# A nanobody against a MazZ-domain protein

The site on this target, a dATP/dGTP diphosphohydrolase MazZ domain-containing protein from unclassified Caudoviricetes, posed a problem of mixed chemistry. Acidic loop residues and helix-borne arginines lay among leucines, isoleucines and a valine, so a binder had to cover nonpolar surface while accommodating charges of both signs.

Target sequence: MYLSKLFNSQRSFSAKAFAGQTPLGVFKHLEKEAVELEEDPSDLLEWADCFILTIDGAMRSRPTVASPEWCAIRTTEAMREKSKLVTRVRSIESFKAYLNEFPSDDLDSPHAWTYLTAILVNLAGHYGISPQQLYNVVERKIDINKSRKWGAVDPNNPDQPIHHIEE

Starting nanobody (VHH): EVQLVESGGGLVQPGGSLRLSCAASGSISGILVMAWYRQAPGKGRELVAGIAGSVLTKYADSVKGRFTISRDNAKNTLYLQMNSLRPEDTAVYYCAFSTKGSYKDEYLDYWGQGTLVTVSS

Computed backbone of the complex, before any changes:
Amino acid sequence: MYLSKLFNSQRSFSAKAFAGQTPLGVFKHLEKEAVELEEDPSDLLEWADCFILTIDGAMRSRPTVASPEWCAIRTTEAMREKSKLVTRVRSIESFKAYLNEFPSDDLDSPHAWTYLTAILVNLAGHYGISPQQLYNVVERKIDINKSRKWGAVDPNNPDQPIHHIEE
Amino acid sequence: EVQLVESGGGLVQPGGSLRLSCAASGSISGILVMAWYRQAPGKGRELVAGIAGSVLTKYADSVKGRFTISRDNAKNTLYLQMNSLRPEDTAVYYCAFSTKGSYKDEYLDYWGQGTLVTVSS
Repeated sequence: MYLSKLFNSQRSFSAKAFAGQTPLGVFKHLEKEAVELEEDPSDLLEWADCFILTIDGAMRSRPTVASPEWCAIRTTEAMREKSKLVTRVRSIESFKAYLNEFPSDDLDSPHAWTYLTAILVNLAGHYGISPQQLYNVVERKIDINKSRKWGAVDPNNPDQPIHHIEE
Repeated sequence: EVQLVESGGGLVQPGGSLRLSCAASGSISGILVMAWYRQAPGKGRELVAGIAGSVLTKYADSVKGRFTISRDNAKNTLYLQMNSLRPEDTAVYYCAFSTKGSYKDEYLDYWGQGTLVTVSS
């Protein structure tokens, strides 16, 4: 329910604002944001940035399959599975290490992306951030992003992270 | 127009203690960050301590181990327990809240007018 709202909200923004963005471009941005998150884990908007990138990547990996509702159900299932993968990542350092080893074939797997979302929810818990708190700040960050201006995806280099335009 | 109101400042000798309080004049929904900032004479404003969410605290290095931040979520009241006070802690102390979840200035929605803390013999 709550997750489905977040996926829908992000898609309604991202599909227009970042048309042509690839899963690899989203992943490169996620790697950058994970470094920023480690620099200030007490800034909840940094957690929101990482979360948003995982849900955006899931929906872009297979757009005809990975609907917001499908992704929300799969993420919920991944969190409930309490898999070794989801529970082993207990620090931002280990999350960065996991991203560094992330298989390139998994960039086109909505399941792999929804596992990243589940990992982040579990990881935030190790930092004292409840799922409800995380979802609240994600919703606010999506609203912040909707109010900004963003650079266009370069069609000749679609794998580059997108940055907002100041002013 | 909701405002934050600080109290508990005053004059104290080095090594002494003070407890600051901050309360909102009205209801604020969705507070994600509560923080104390301070500004000493001739210096810029700096973060002293903050709480993100319910339990995720951060402290300036200069106050770690001496200051303790806490909150009462039911009343949206923020506290700062200041122990082992030093002359360099002399400053105007401000509370600030964010409904956006960040300590960056553009996301700090509510500010108090400040309370003076003077640490002097």

No binder described here was made or assayed, and all structures and effects on binding are predictions. Residues are numbered sequentially along each chain, without an antibody numbering scheme.

In the starting model, the binder's CDR1 touched target Val137, CDR2 lay against Asp40, Ser42, Leu44 and Ile129, and CDR3 reached from the Ser42–Leu45 stretch to Arg140, Ile144 and Arg148. Each variant was built on, and compared with, the best design up to that point, called the working design.

## S54D and L56Q

Predicted affinity fell sharply with S54D and L56Q in CDR2. Binder Ser54 had grazed target Gln133, and Leu56 had packed against target Ser42 and Ile129. The variant could not be placed reliably. Losing a nonpolar contact or introducing a charge might each have hurt, but the pair did not separate them.

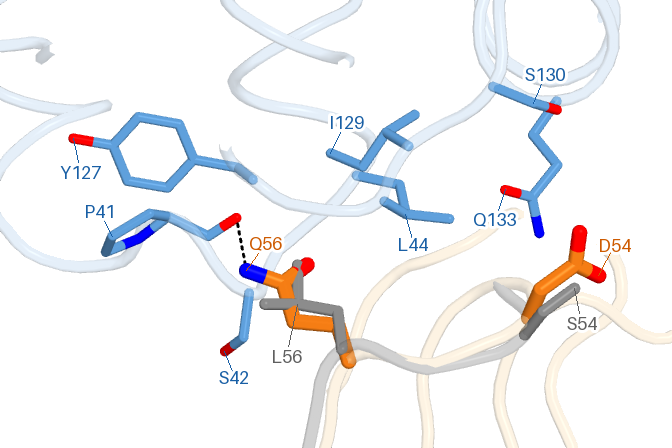
L56Q and S54D near target Ser42, Ile129 and Gln133, with old side chains gray, new ones orange and target residues blue. Only one of the repeated predictions is pictured each time, with dashes for its possible hydrogen bonds; the text follows the consensus of the predictions, so the two can differ.

## G30R and K100F

G30R in CDR1 and K100F in CDR3 together made a better predicted binder. Binder Lys100 had packed on target Ile144, whereas Phe100 covered both Ile144 and Arg140, plausibly replacing a like charge with a ring that suited the arginine's flat face. Binder Gly30 had only brushed Arg140, and Arg30 put a potentially repulsive charge near it. Elsewhere, binder Thr99 gained a hydrogen bond to Arg140, and Tyr107 lost one to target Arg148. Neither edit could be credited alone, and both entered the working design.

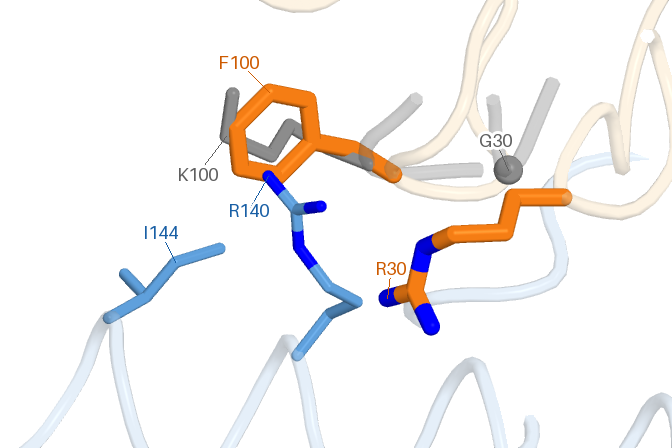
K100F and G30R with target Arg140 and Ile144.

## F100M and G101Q

Combining F100M and G101Q in CDR3 was predicted to diminish binding greatly. Binder Phe100 had rested on target Arg140 and Ile144, while Gly101 had made a backbone-to-backbone hydrogen bond with target Leu44. No dependable binding geometry emerged. Methionine lacks the ring, and glutamine may have crowded the close backbone approach.

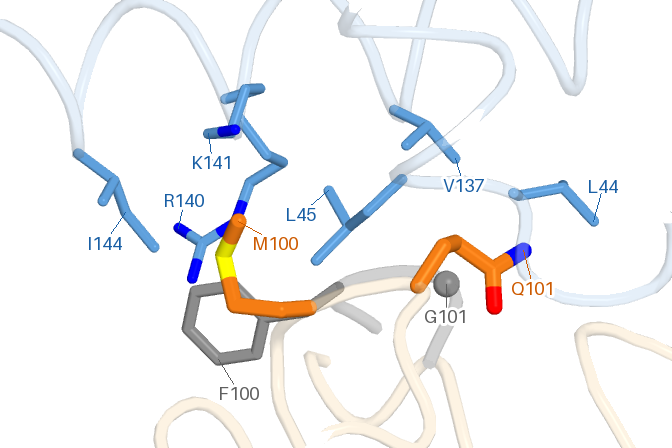
G101Q and F100M beside target Leu44, Leu45, Arg140 and Ile144.

## F100K and K104S

The CDR3 variant with F100K and K104S was a much poorer predicted binder. It gave up the ring against target Arg140 and Ile144 as well as binder Lys104's salt bridge with target Asp43, and its placement was uncertain. Lys100 had been compatible with the starting complex, so the lost salt bridge or the combination with binder Arg30 may have mattered.

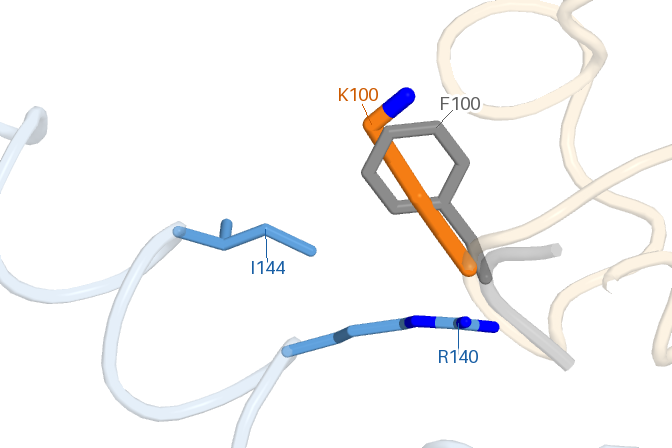
F100K next to target Arg140 and Ile144.

## L56T

On its own, L56T lowered predicted affinity steeply. Binder Leu56 in CDR2 had by now nestled against target Ser42, Tyr127 and Ile129, but with threonine the model found no convincing fit. A shorter, partly polar side chain probably could not fill this largely nonpolar patch.

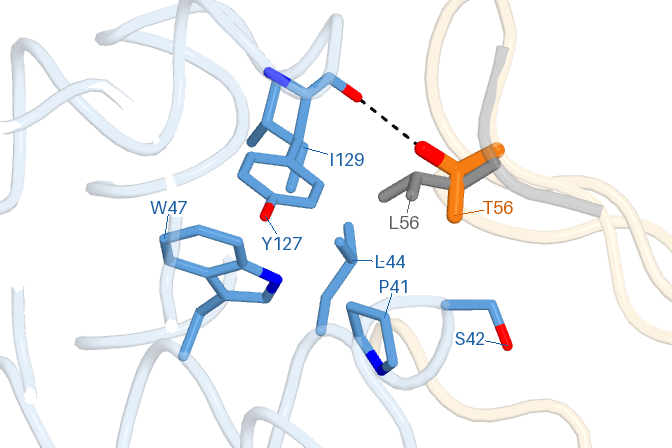
L56T among target Ser42, Leu44, Tyr127 and Ile129.

## S54N and Y103F

S54N in CDR2 with Y103F in CDR3 was predicted to boost binding. Binder Asn54 kept the backbone-to-backbone hydrogen bond that Ser54 had made with target Gly128, and added bonds to the Gly128 backbone and to target Gln133. Binder Phe103 packed on target Ser42 just as the tyrosine had. The asparagine amide, able to donate and accept hydrogen bonds, was the likelier contributor, though it was never tried alone. Both edits were carried forward.

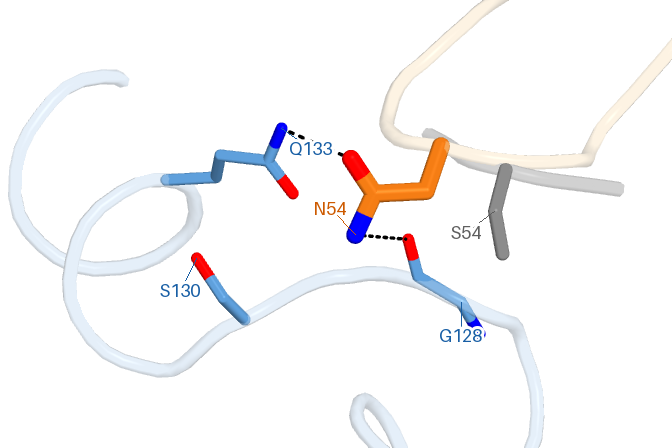
S54N with target Gly128, Ser130 and Gln133.

## L56V

With L56V, predicted affinity dropped a long way. Binder Val56 still reached target Ser42 but lost leucine's contacts with Tyr127 and Ile129, and new packing of binder Val55 on target Gly128 did not compensate. Nonpolar character alone was evidently insufficient. Like threonine, valine is shorter than leucine and branches next to the backbone.

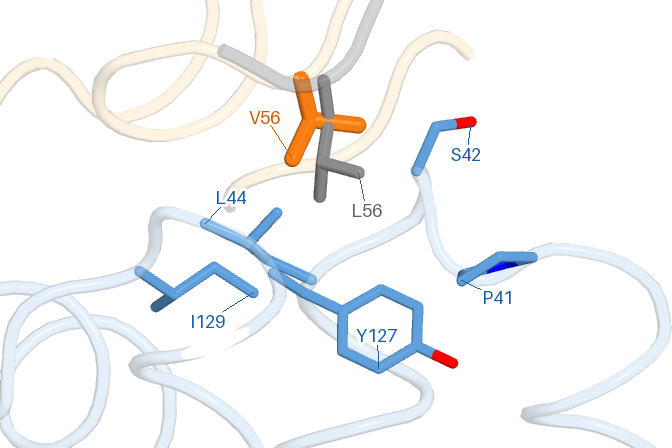
L56V facing target Ser42, Tyr127 and Ile129.

## S102A

S102A in CDR3 gave a poorer predicted binder. Binder Ala102 preserved the packing on target Leu45 but could not make serine's hydrogen bond to target Asp43. Since only a hydroxyl was removed, that bond was probably worth having.

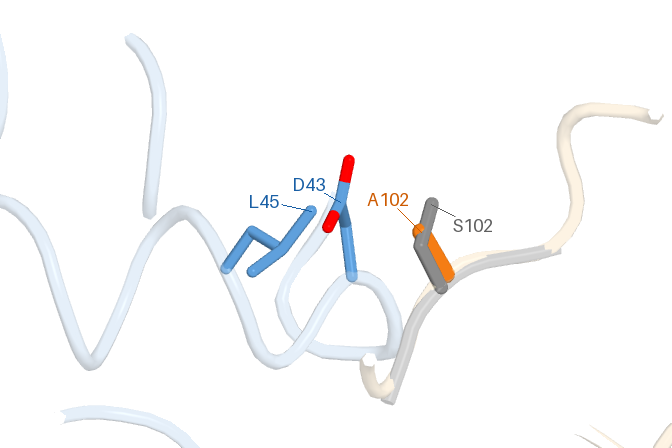
S102A beside target Asp43 and Leu45.

## V55I

Predicted affinity rose with V55I in CDR2. Binder Val55 had made only glancing contact with target Tyr127 and Gly128, whereas isoleucine packed against both. One extra carbon apparently closed a gap while preserving the branching near the backbone. Ile55 joined the working design.

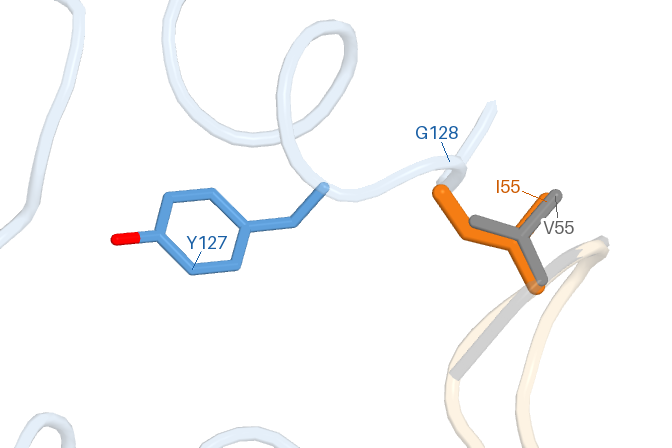
V55I with target Tyr127 and Gly128.

## G53P and G101Q

Pairing G53P in CDR2 with G101Q in CDR3 was predicted to weaken binding severely. Binder Gly53 had skimmed target Leu44, Gly128 and Gln133, and Gly101 had bonded to the Leu44 backbone. The variant had no trustworthy orientation on the target. Proline could have distorted CDR2, and glutamine could again have obstructed CDR3.

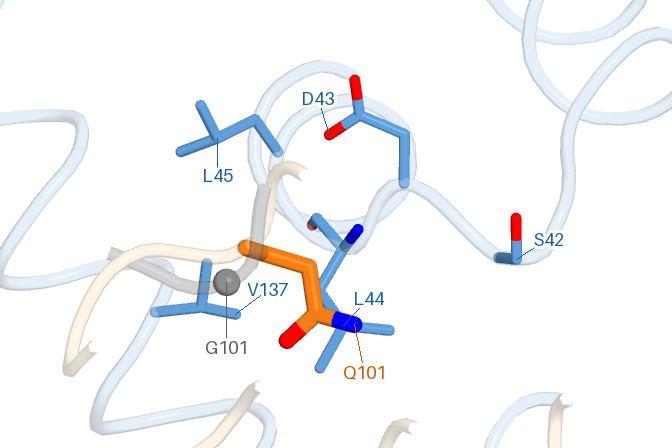
G101Q near target Asp43, Leu44 and Leu45, with the variant superimposed on the earlier design's pose.

## L56I and Y107K

A much poorer predicted binder came from L56I in CDR2 with Y107K in CDR3. Binder Ile56 retained leucine's contacts with target Ser42, Tyr127 and Ile129. Binder Tyr107, however, had packed on target Leu45 and Ile144, and lysine scarcely reached Ile144. The bond from binder Ser102 to target Asp43 also disappeared. The contacts pointed toward the lost aromatic ring, although a cost from isoleucine's different shape could not be excluded.

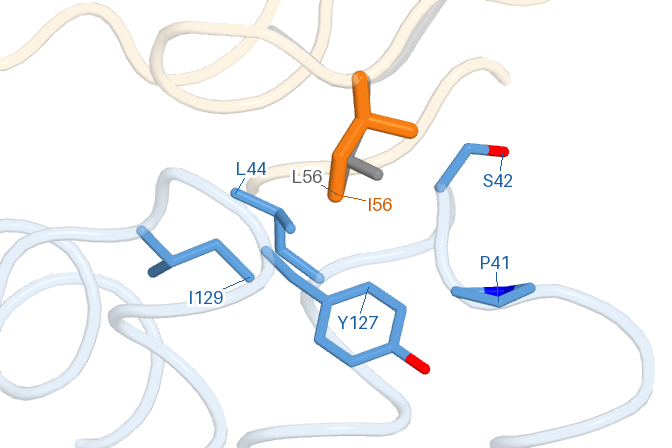
L56I against target Ser42, Tyr127 and Ile129.

## G101A

G101A alone caused a large fall in predicted affinity. Binder Gly101 had hydrogen-bonded to the backbone of target Leu44, and adding just a methyl group left no credible complex. This CDR3 position probably had no room for a side chain, or needed a backbone conformation favored by glycine. Either would also fit both glutamine variants.

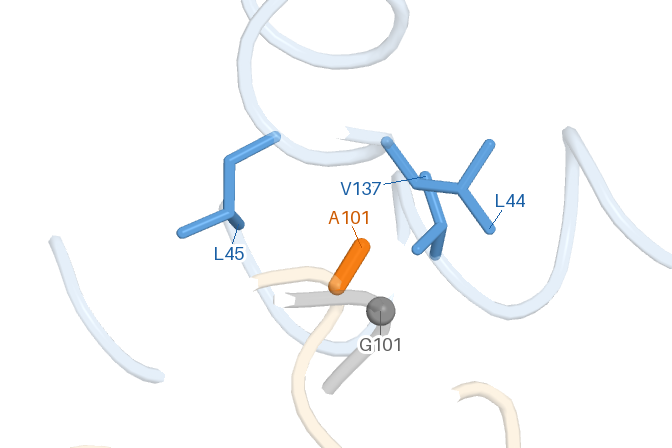
G101A near target Leu44, Leu45 and Val137.

## K58R and T99R

Together, K58R in CDR2 and T99R in CDR3 were predicted to diminish binding substantially. Binder Arg58 kept lysine's salt bridge with target Asp40 and added a hydrogen bond to target Ser42. Binder Arg99 packed on target Arg140 but traded threonine's hydrogen bond for a like charge, and binder Arg30 also sat near Arg140. Binder Leu32 lost its packing on target Leu44, and Ser102 its bond to target Asp43. Crowded positive charge seemed the likelier cause, though neither edit was isolated.

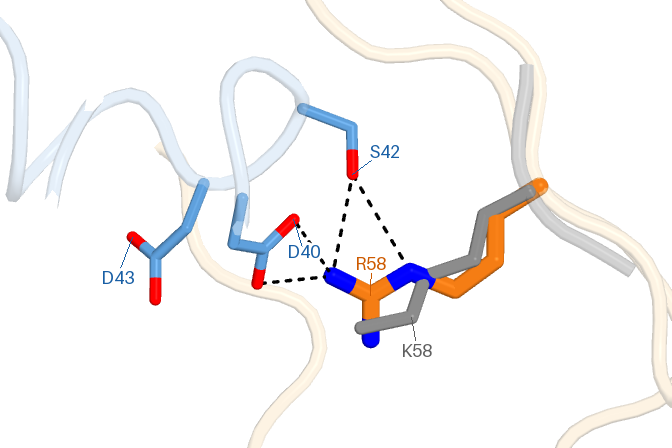
K58R with target Asp40, Ser42 and Asp43.

## L32I and G101L

Predicted affinity fell heavily with L32I in CDR1 and G101L in CDR3. Binder Leu32 had packed against target Leu44, Gln133, Asn136 and Val137, while Gly101 had met the Leu44 backbone. The new interface could not be modelled with confidence. Given the alanine result, leucine at 101 could have sufficed, so little was learned about Ile32.

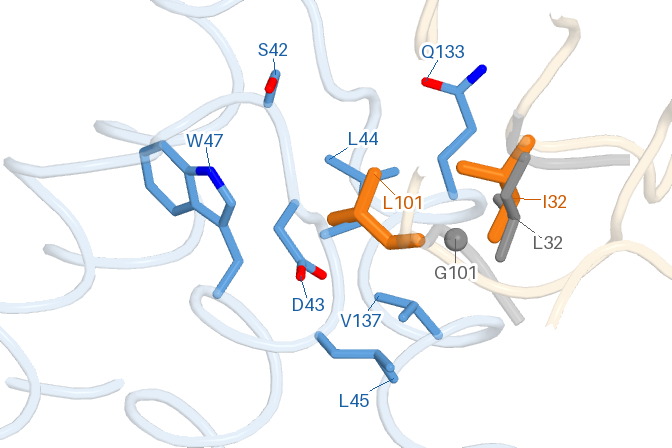
L32I and G101L near target Leu44, Gln133 and Val137, with the variant overlaid on the earlier design's pose.

## L32F and I55W

L32F in CDR1 with I55W in CDR2 yielded a far poorer predicted binder. Binder Leu32 had fitted between target Leu44 and the helix bearing Gln133, Asn136 and Val137, and Ile55 had lain on target Tyr127 and Gly128. No reliable arrangement was found. Either aromatic ring may have been too bulky for its place.

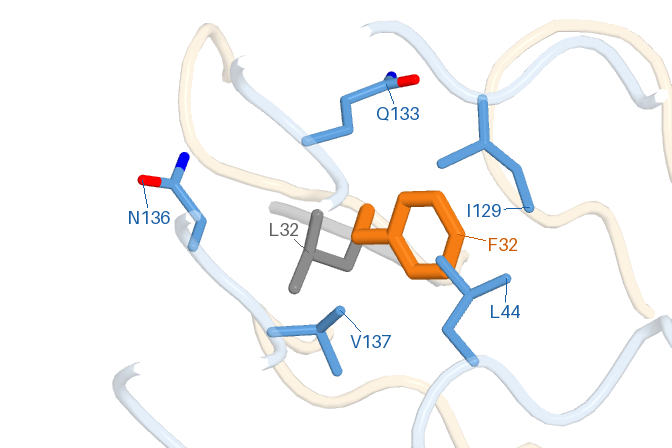
L32F among target Leu44, Gln133, Asn136 and Val137, with the variant superimposed on the earlier design's pose.

## The final design

The best design overall was the V55I variant, carrying G30R, S54N, V55I, K100F and Y103F.

Final sequence: EVQLVESGGGLVQPGGSLRLSCAASGSISRILVMAWYRQAPGKGRELVAGIAGNILTKYADSVKGRFTISRDNAKNTLYLQMNSLRPEDTAVYYCAFSTFGSFKDEYLDYWGQGTLVTVSS

It was a far better predicted binder than the start, with a moderately confident interface. In this model, binder Arg30 formed a hydrogen bond with target Asn136 and a salt bridge with target Glu139, a more favorable setting than its first one beside Arg140.

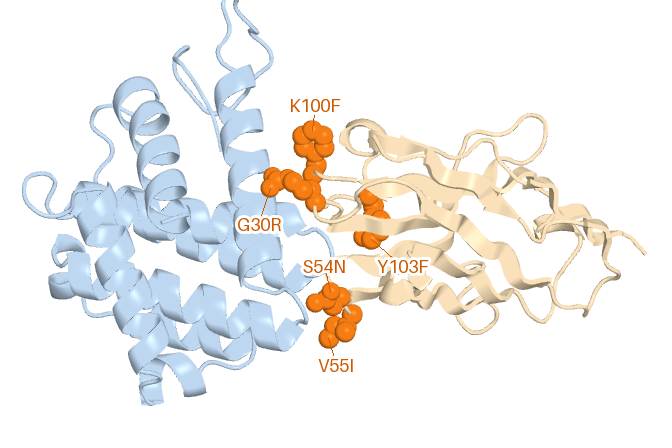
The final complex, with the target pale blue, the binder pale orange and side chains that differ from the start as orange spheres.

## What this target wants from a binder

The predictions most clearly favored glycine at binder position 101, against the target's Leu44 backbone, and leucine at 56, against Ser42, Tyr127 and Ile129. Single edits also supported isoleucine at 55 for packing on target Tyr127 and Gly128, and a serine hydroxyl at 102 for target Asp43.

Paired edits gave more tentative support to aromatic rings at binder 100 and 107 over the target's Arg140, Ile144 and Leu45, to asparagine at 54 for Gly128 and Gln133, and to leucine at 32 between Leu44 and Val137. The best model also matched target Asp40 with binder Lys58, Glu139 with Arg30, and Arg140 with Thr99.

The predictions argued against any side chain at binder 101, shorter residues at 56 and loss of the hydroxyl at 102. Less certainly, they disfavored extra positive charge beside target Arg140 and bulky rings at binder 32 and 55 together.